# Editing a helical minibinder against ClpS

The surface that this binder covers on ClpS, the ATP-dependent Clp protease adapter protein from Myxococcia, is formed by helices and their adjoining loops, and mixes aromatic and aliphatic side chains with charged ones. A 63-residue minibinder lays two helices across it. All structures and binding outcomes described here are computed, and none comes from an experiment.

Target sequence: MPKKEGALERDLQTLDKPKVQRPRLYEVLLHNDDYTTQEFVVYVLMRFFHHDAAKARQIMLHVHTRGVGVAGVFTYEVAETKAQQTIRFAREHEMPLQASIRAQEGSGGGEGSADGGGRA

Starting binder: MTRDEDVRIFREMMAEAAKRYIYLRGNLSDGSPSDREKKERYLRAMEKSFEMFLEFFREMQEQ

Backbone model:
Amino acid sequence: MPKKEGALERDLQTLDKPKVQRPRLYEVLLHNDDYTTQEFVVYVLMRFFHHDAAKARQIMLHVHTRGVGVAGVFTYEVAETKAQQTIRFAREHEMPLQASIRAQEGSGGGEGSADGGGRA
Amino acid sequence: MTRDEDVRIFREMMAEAAKRYIYLRGNLSDGSPSDREKKERYLRAMEKSFEMFLEFFREMQEQ
């Protein structure tokens, strides 16, 4: 009798969990330049983005070789604050480091949208 | 586990930074005067970030 089990599970989801949508997430991007030192970038990644040294070094090297890299992923307001915090700190230390934010694709659930598209 | 790894990573990065600093300082007079000015600016930035990095490392060790 799978009918009862399915109905109970559906009822519990409806009552206990209103449609909780995950907030849209934003990536904080760091941009490579010719004057910001590698040590400064690692410091920022550890201090403001809370990475350990190994992860921070990995991200720094990615920024250096690819021109841009993701420092962290947060909600919009937190990501904006982190980007501004990074820029302000860099300027105080005479580093031209640039930071920006970008919406992370696939984050933030669509509410009740019926996707009729045949996309994978 | 991560603390010992952090110390090792800091040690490696400090060694690499020191090599880069010495290389750049030894090649200050290569190239044009504007090349020298860029190198001097970068060396100055390295010195500032080095002090900040060491202070951070010291704080981690005092725990």

Each design is made from the running best, initially the starting binder, and compared with it. Edited residues always belong to the binder.

## Asp6 to Phe and Met52 to Ser

Changing Asp6 to Phe and Met52 to Ser is predicted to be very harmful. Asp6, in the first helix, hydrogen-bonds to the backbone of target Ala53, while Met52, in the second, rests against target Phe40, Tyr43 and Phe89. The edited binder cannot be placed reliably, so neither edit can be singled out, and both are dropped.

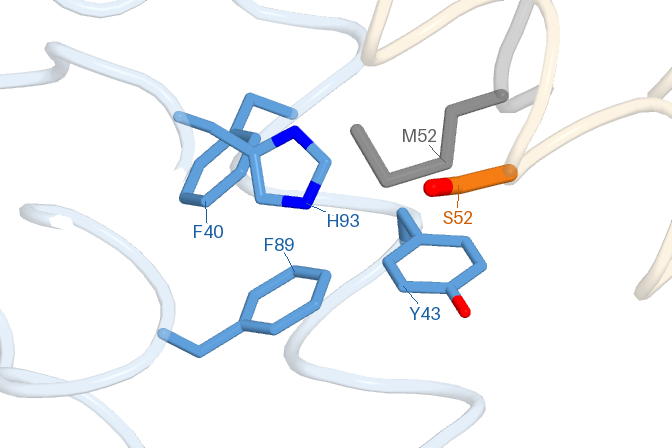
Met52 to Ser beside target Phe40, Tyr43, Phe89 and His93, with the old side chain gray, the new one orange and target residues blue. Here and below, any dashes link polar atoms that lie close in one sampled model; the text follows the consensus of the predictions, so the two can differ.

## Ser49 to Ala

Ser49 to Ala ranks far worse and is discarded. This second-helix serine hydrogen-bonds to target Thr37 and lies against target Phe40, whereas alanine only grazes them. Binder Arg20 also loses its hydrogen bond to target Gln38. The missing hydroxyl probably helps seat the helix.

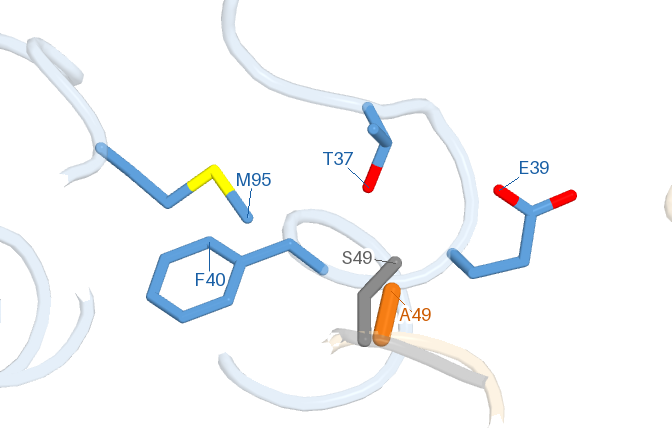
Ser49 to Ala, with target Thr37, Glu39, Phe40 and Met95.

## Ala45 to Asn

Ala45 to Asn brings a predicted gain and becomes the running best. Like alanine, asparagine touches target Met95, but its amide adds a hydrogen bond to the backbone of target Tyr35. Tying the second helix to this loop plausibly outweighs the contact lost between binder Phe10 and target Met46.

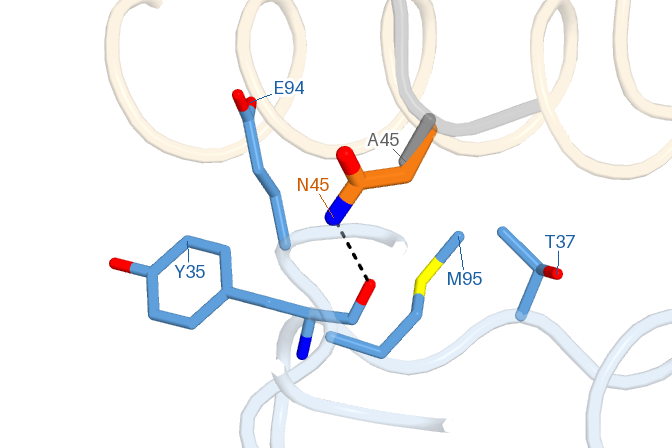
Ala45 to Asn, with target Tyr35, Thr37, Glu94 and Met95.

## Asp6 to Gln and Arg41 to Tyr

Together, Asp6 to Gln and Arg41 to Tyr rank level with the running best and are not kept. Glutamine removes a negative charge near target Asp52 but loses the hydrogen bond to target Ala53. Tyrosine preserves arginine's contact with target Tyr35 and hydrogen-bonds to the backbone of target Glu94. Gains and losses may cancel.

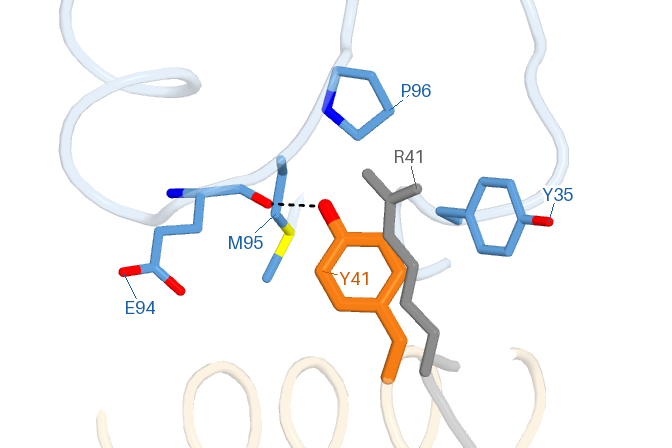
Arg41 to Tyr, with target Tyr35, Glu94, Met95 and Pro96.

## Arg20 to Ile

Arg20 to Ile is predicted to be harmless, though with no gain it is set aside. The first-helix arginine hydrogen-bonds to target Gln38 and forms a salt bridge with target Glu39; isoleucine makes no lasting contact. These polar links seem to add little, perhaps because water competes for them.

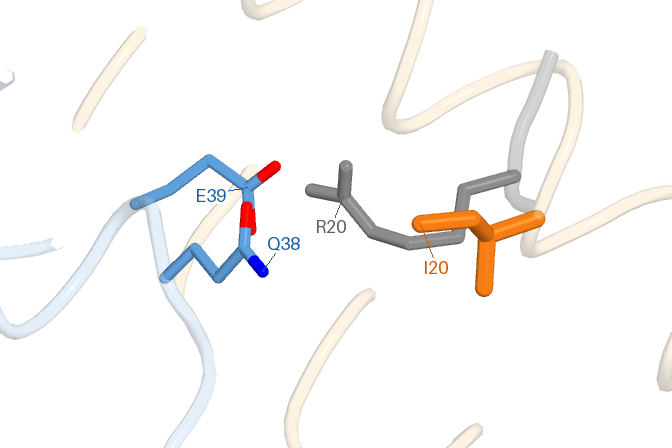
Arg20 to Ile, with target Gln38 and Glu39.

## Lys38 to Gly

With Lys38 to Gly, predicted binding hardly moves, and the running best stands. Glycine gives up the second-helix lysine's salt bridge to target Asp34 and most of its contact with target Tyr35. Binder Phe10 regains target Met46, which may compensate.

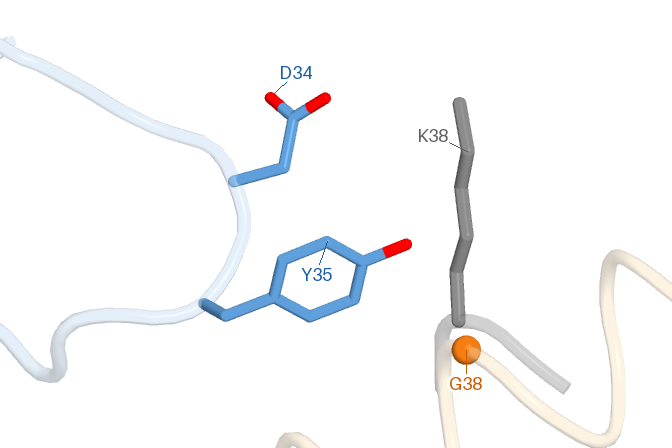
Lys38 to Gly, with target Asp34 and Tyr35.

## Met52 to Lys

Met52 to Lys is predicted to diminish binding sharply and is rejected. Lysine reaches target Tyr43 and His93 but loses methionine's contacts with target Phe40 and Phe89. This aromatic cluster appears to need a nonpolar partner, which a charged tip cannot supply.

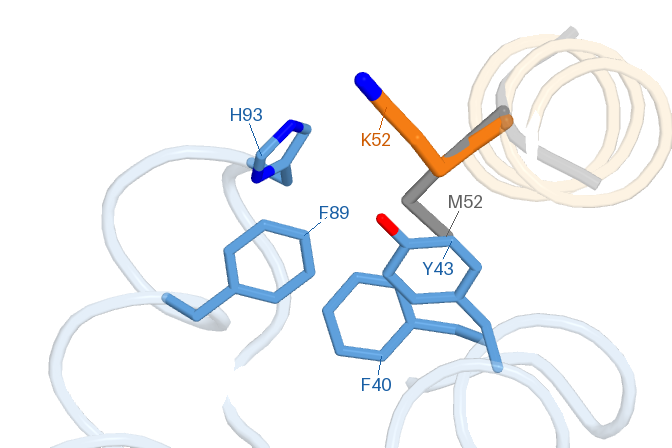
Met52 to Lys, with target Phe40, Tyr43, Phe89 and His93.

## Glu16 to Ala and Lys48 to Ile

Glu16 to Ala with Lys48 to Ile is computed to be neutral, and neither is retained. Glu16 only brushes target Arg57 in the running best, so alanine has little to lose. In the second helix, isoleucine trades lysine's salt bridge to target Glu94 for close contact with target Glu94 and Met95, possibly an even exchange.

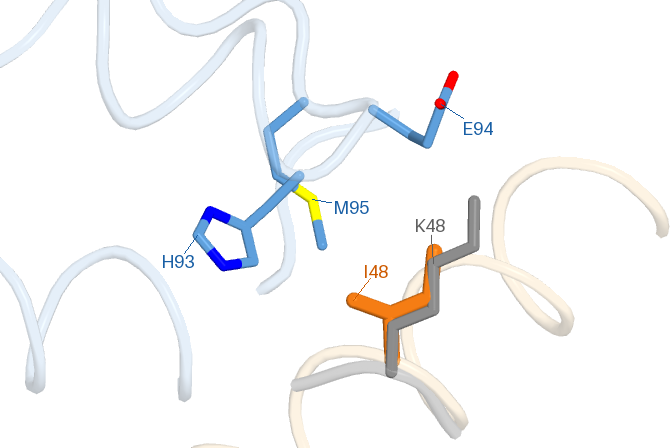
Lys48 to Ile, with target His93, Glu94 and Met95.

## Arg41 to Asn

Arg41 to Asn is computed to be unfavorable, so arginine stays. Both side chains lie against target Tyr35, leaving the result unexplained by the contacts. Since tyrosine is tolerated here in a paired edit, a larger side chain may cover the target's ring better.

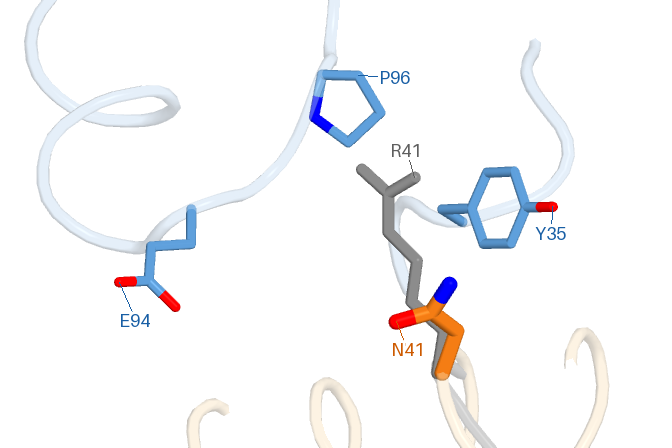
Arg41 to Asn, with target Tyr35, Glu94 and Pro96.

## Asp6 to Gln and Phe56 to Leu

Combining Asp6 to Gln with Phe56 to Leu is predicted to boost binding, and both enter the running best. This time glutamine keeps the hydrogen bond to the backbone of target Ala53 while removing the like charge near target Asp52. Leucine, late in the second helix, meets target Tyr43, Met46 and Arg47 as phenylalanine does.

Binder Met1 also gains contact with target Asp52 and Ala54, and binder Phe10 with target Met46, while binder Ile9 leaves target Arg57. Charge relief and a better fit are both plausible, but neither edit is tested alone.

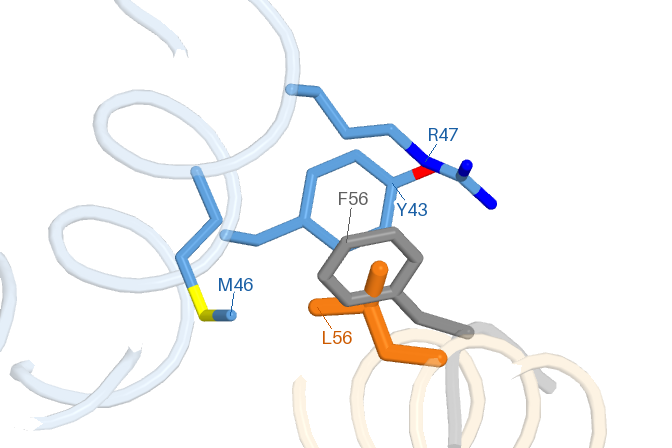
Phe56 to Leu, with target Tyr43, Met46 and Arg47.

## Met46 to Ile

Binder Met46 to Ile ranks about the same and is not adopted. The shorter, branched side chain mostly withdraws from target Thr37, and binder Lys38 loses its salt bridge to target Asp34. Neither contact appears essential.

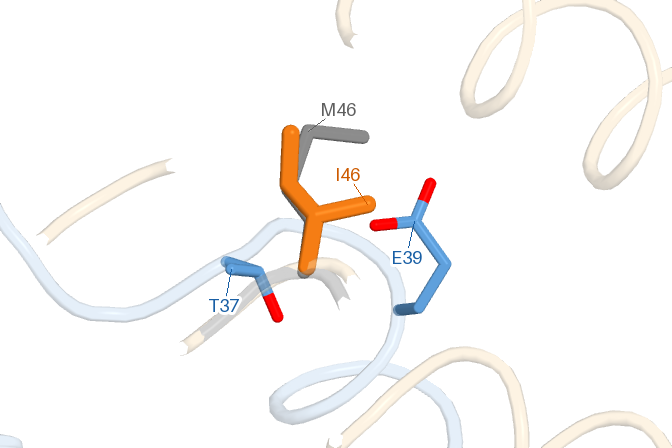
Binder Met46 to Ile, with target Thr37 and Glu39.

## Phe10 to Ile and Met13 to Leu

Neither gain nor loss is predicted for Phe10 to Ile with Met13 to Leu, so the running best remains. Isoleucine keeps target Ala53 but no longer reaches target Met46, and leucine preserves methionine's contacts with target Val42 and Arg57. This face of the first helix seems to accept different hydrophobic shapes.

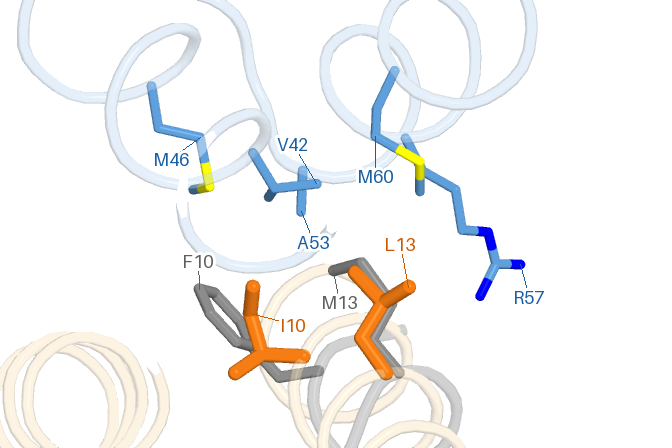
Phe10 to Ile and Met13 to Leu, with target Val42, Met46, Ala53, Arg57 and Met60.

## Phe50 to Tyr

Phe50 to Tyr is computed to make no real difference and is left out. Neither ring has a persistent contact with ClpS from this second-helix position, so the added hydroxyl presumably finds no partner on the target.

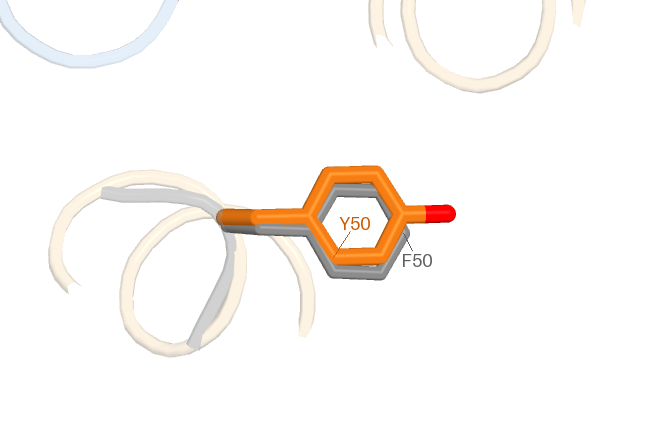
Phe50 to Tyr, with no target residue near enough to draw.

## Ile9 to Pro and Lys38 to Met

Ile9 to Pro with Lys38 to Met gives a predicted loss, and both are abandoned. Proline still touches target Ala53 and Ala54, but binder Met1 loses its contacts and binder Gln6 its hydrogen bond. Methionine stays against target Tyr35 and replaces the salt bridge to target Asp34 with simple contact. Because position 38 tolerates even glycine, distortion of the first helix by proline is the likelier cause, though it is not isolated.

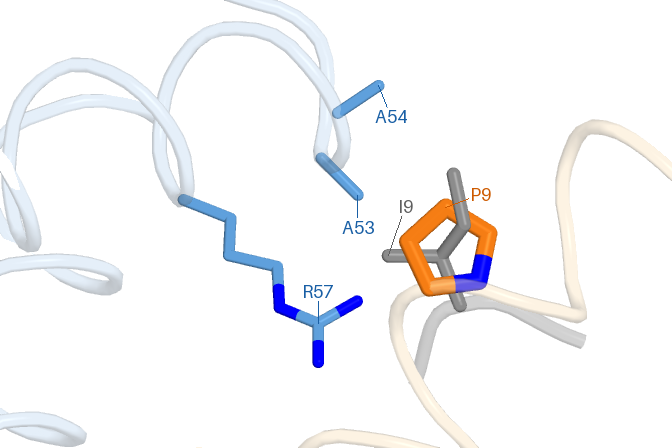
Ile9 to Pro, with target Ala53, Ala54 and Arg57.

## Ser49 to Leu

For Ser49 to Leu the predicted loss is large, and serine stays. Leucine lies against target Glu39 and Phe40 but cannot hydrogen-bond to target Thr37. Binder Gln6, Glu12 and Arg20 also lose polar links, suggesting that extra bulk shifts the binder. The feature shared with alanine is the absent hydroxyl.

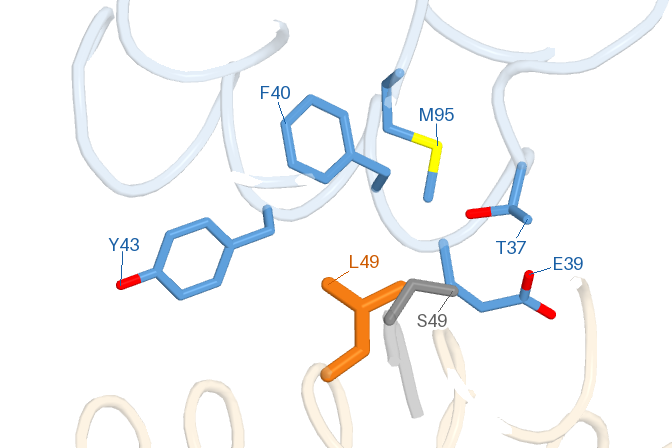
Ser49 to Leu, with target Thr37, Glu39, Phe40, Tyr43 and Met95.

## Ala17 to Thr

Ala17 to Thr leaves the ranking essentially unchanged and is passed over. Threonine keeps this first-helix position against target Glu39 and adds a hydrogen bond to it. The bond may only repay the cost of displacing water from the carboxylate.

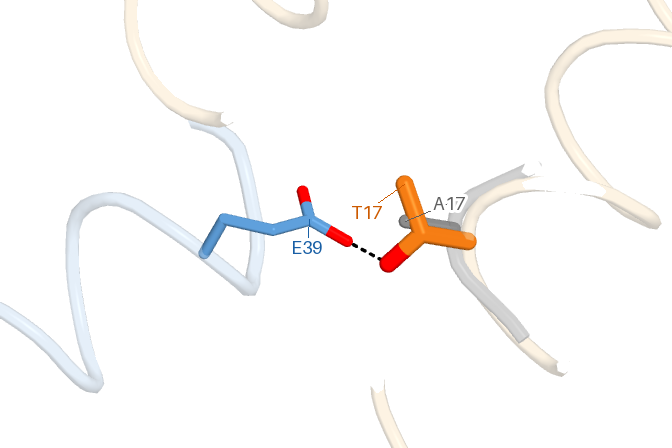
Ala17 to Thr, with target Glu39.

## Met46 to Ile and Gln61 to Lys

Pairing binder Met46 to Ile with Gln61 to Lys is predicted to be harmless but is not carried forward. Isoleucine again loosens the contact with target Thr37, and position 61, near the binder's end, stays clear of ClpS with either residue. The match with isoleucine alone suggests that lysine adds little.

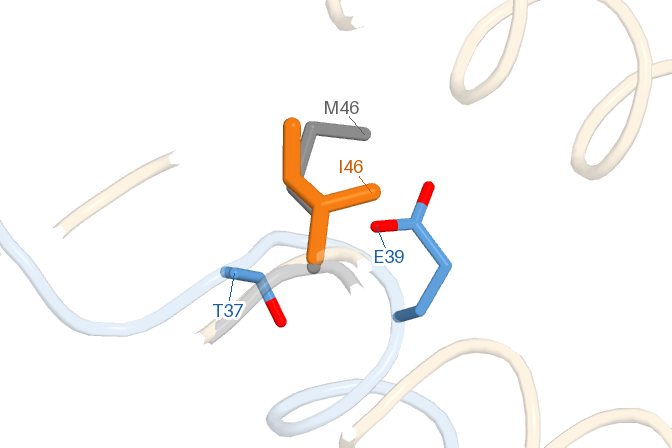
Binder Met46 to Ile, with target Thr37 and Glu39.

## Arg44 to Glu and Met52 to Leu

The design with Arg44 to Glu and Met52 to Leu ranks alongside the running best without replacing it. Position 44 has no stable target contact with either charge. Leucine loses target His93 but holds target Phe40, Tyr43 and Phe89, consistent with this cluster needing a sizeable nonpolar side chain.

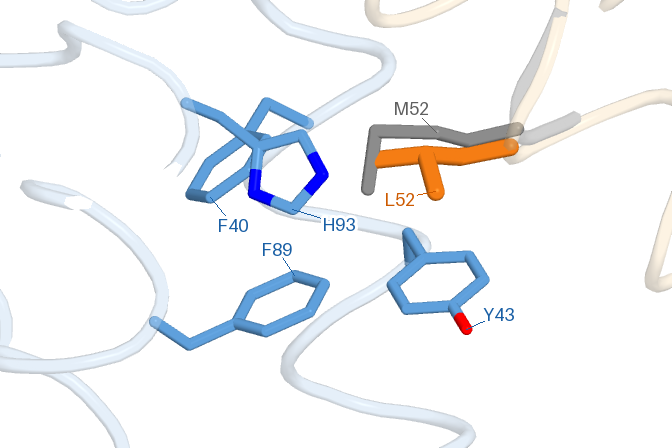
Met52 to Leu, with target Phe40, Tyr43, Phe89 and His93.

## The resulting binder

The best design overall carries Asp6 to Gln, Ala45 to Asn and Phe56 to Leu. It ranks far better than the start, and its interface is modelled with confidence.

Final binder: MTRDEQVRIFREMMAEAAKRYIYLRGNLSDGSPSDREKKERYLRNMEKSFEMFLELFREMQEQ

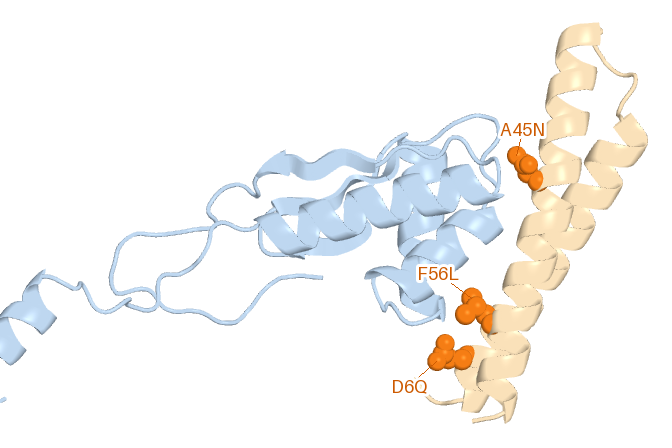
The final complex, with the target pale blue, the binder pale orange and side chains that differ from the start as orange spheres.

## What ClpS wants from a binder

The predictions place the most demanding positions on the binder's second helix. They favor serine at 49 to hydrogen-bond with target Thr37, methionine or leucine at 52 against target Phe40, Tyr43 and Phe89, and asparagine at 45 to reach the backbone of target Tyr35. A large side chain seems preferred at 41. Glutamine at 6, near target Asp52, and leucine at 56, against target Tyr43 and Met46, are favored as a pair.

Binder positions 10 and 13 accept other hydrophobic residues, and the salt bridges from 20, 38 and 48 appear dispensable in the designs tried. The predictions argue against removing the hydroxyl at 49, placing lysine at 52, shortening 41 to asparagine and, less certainly, putting proline in the first helix.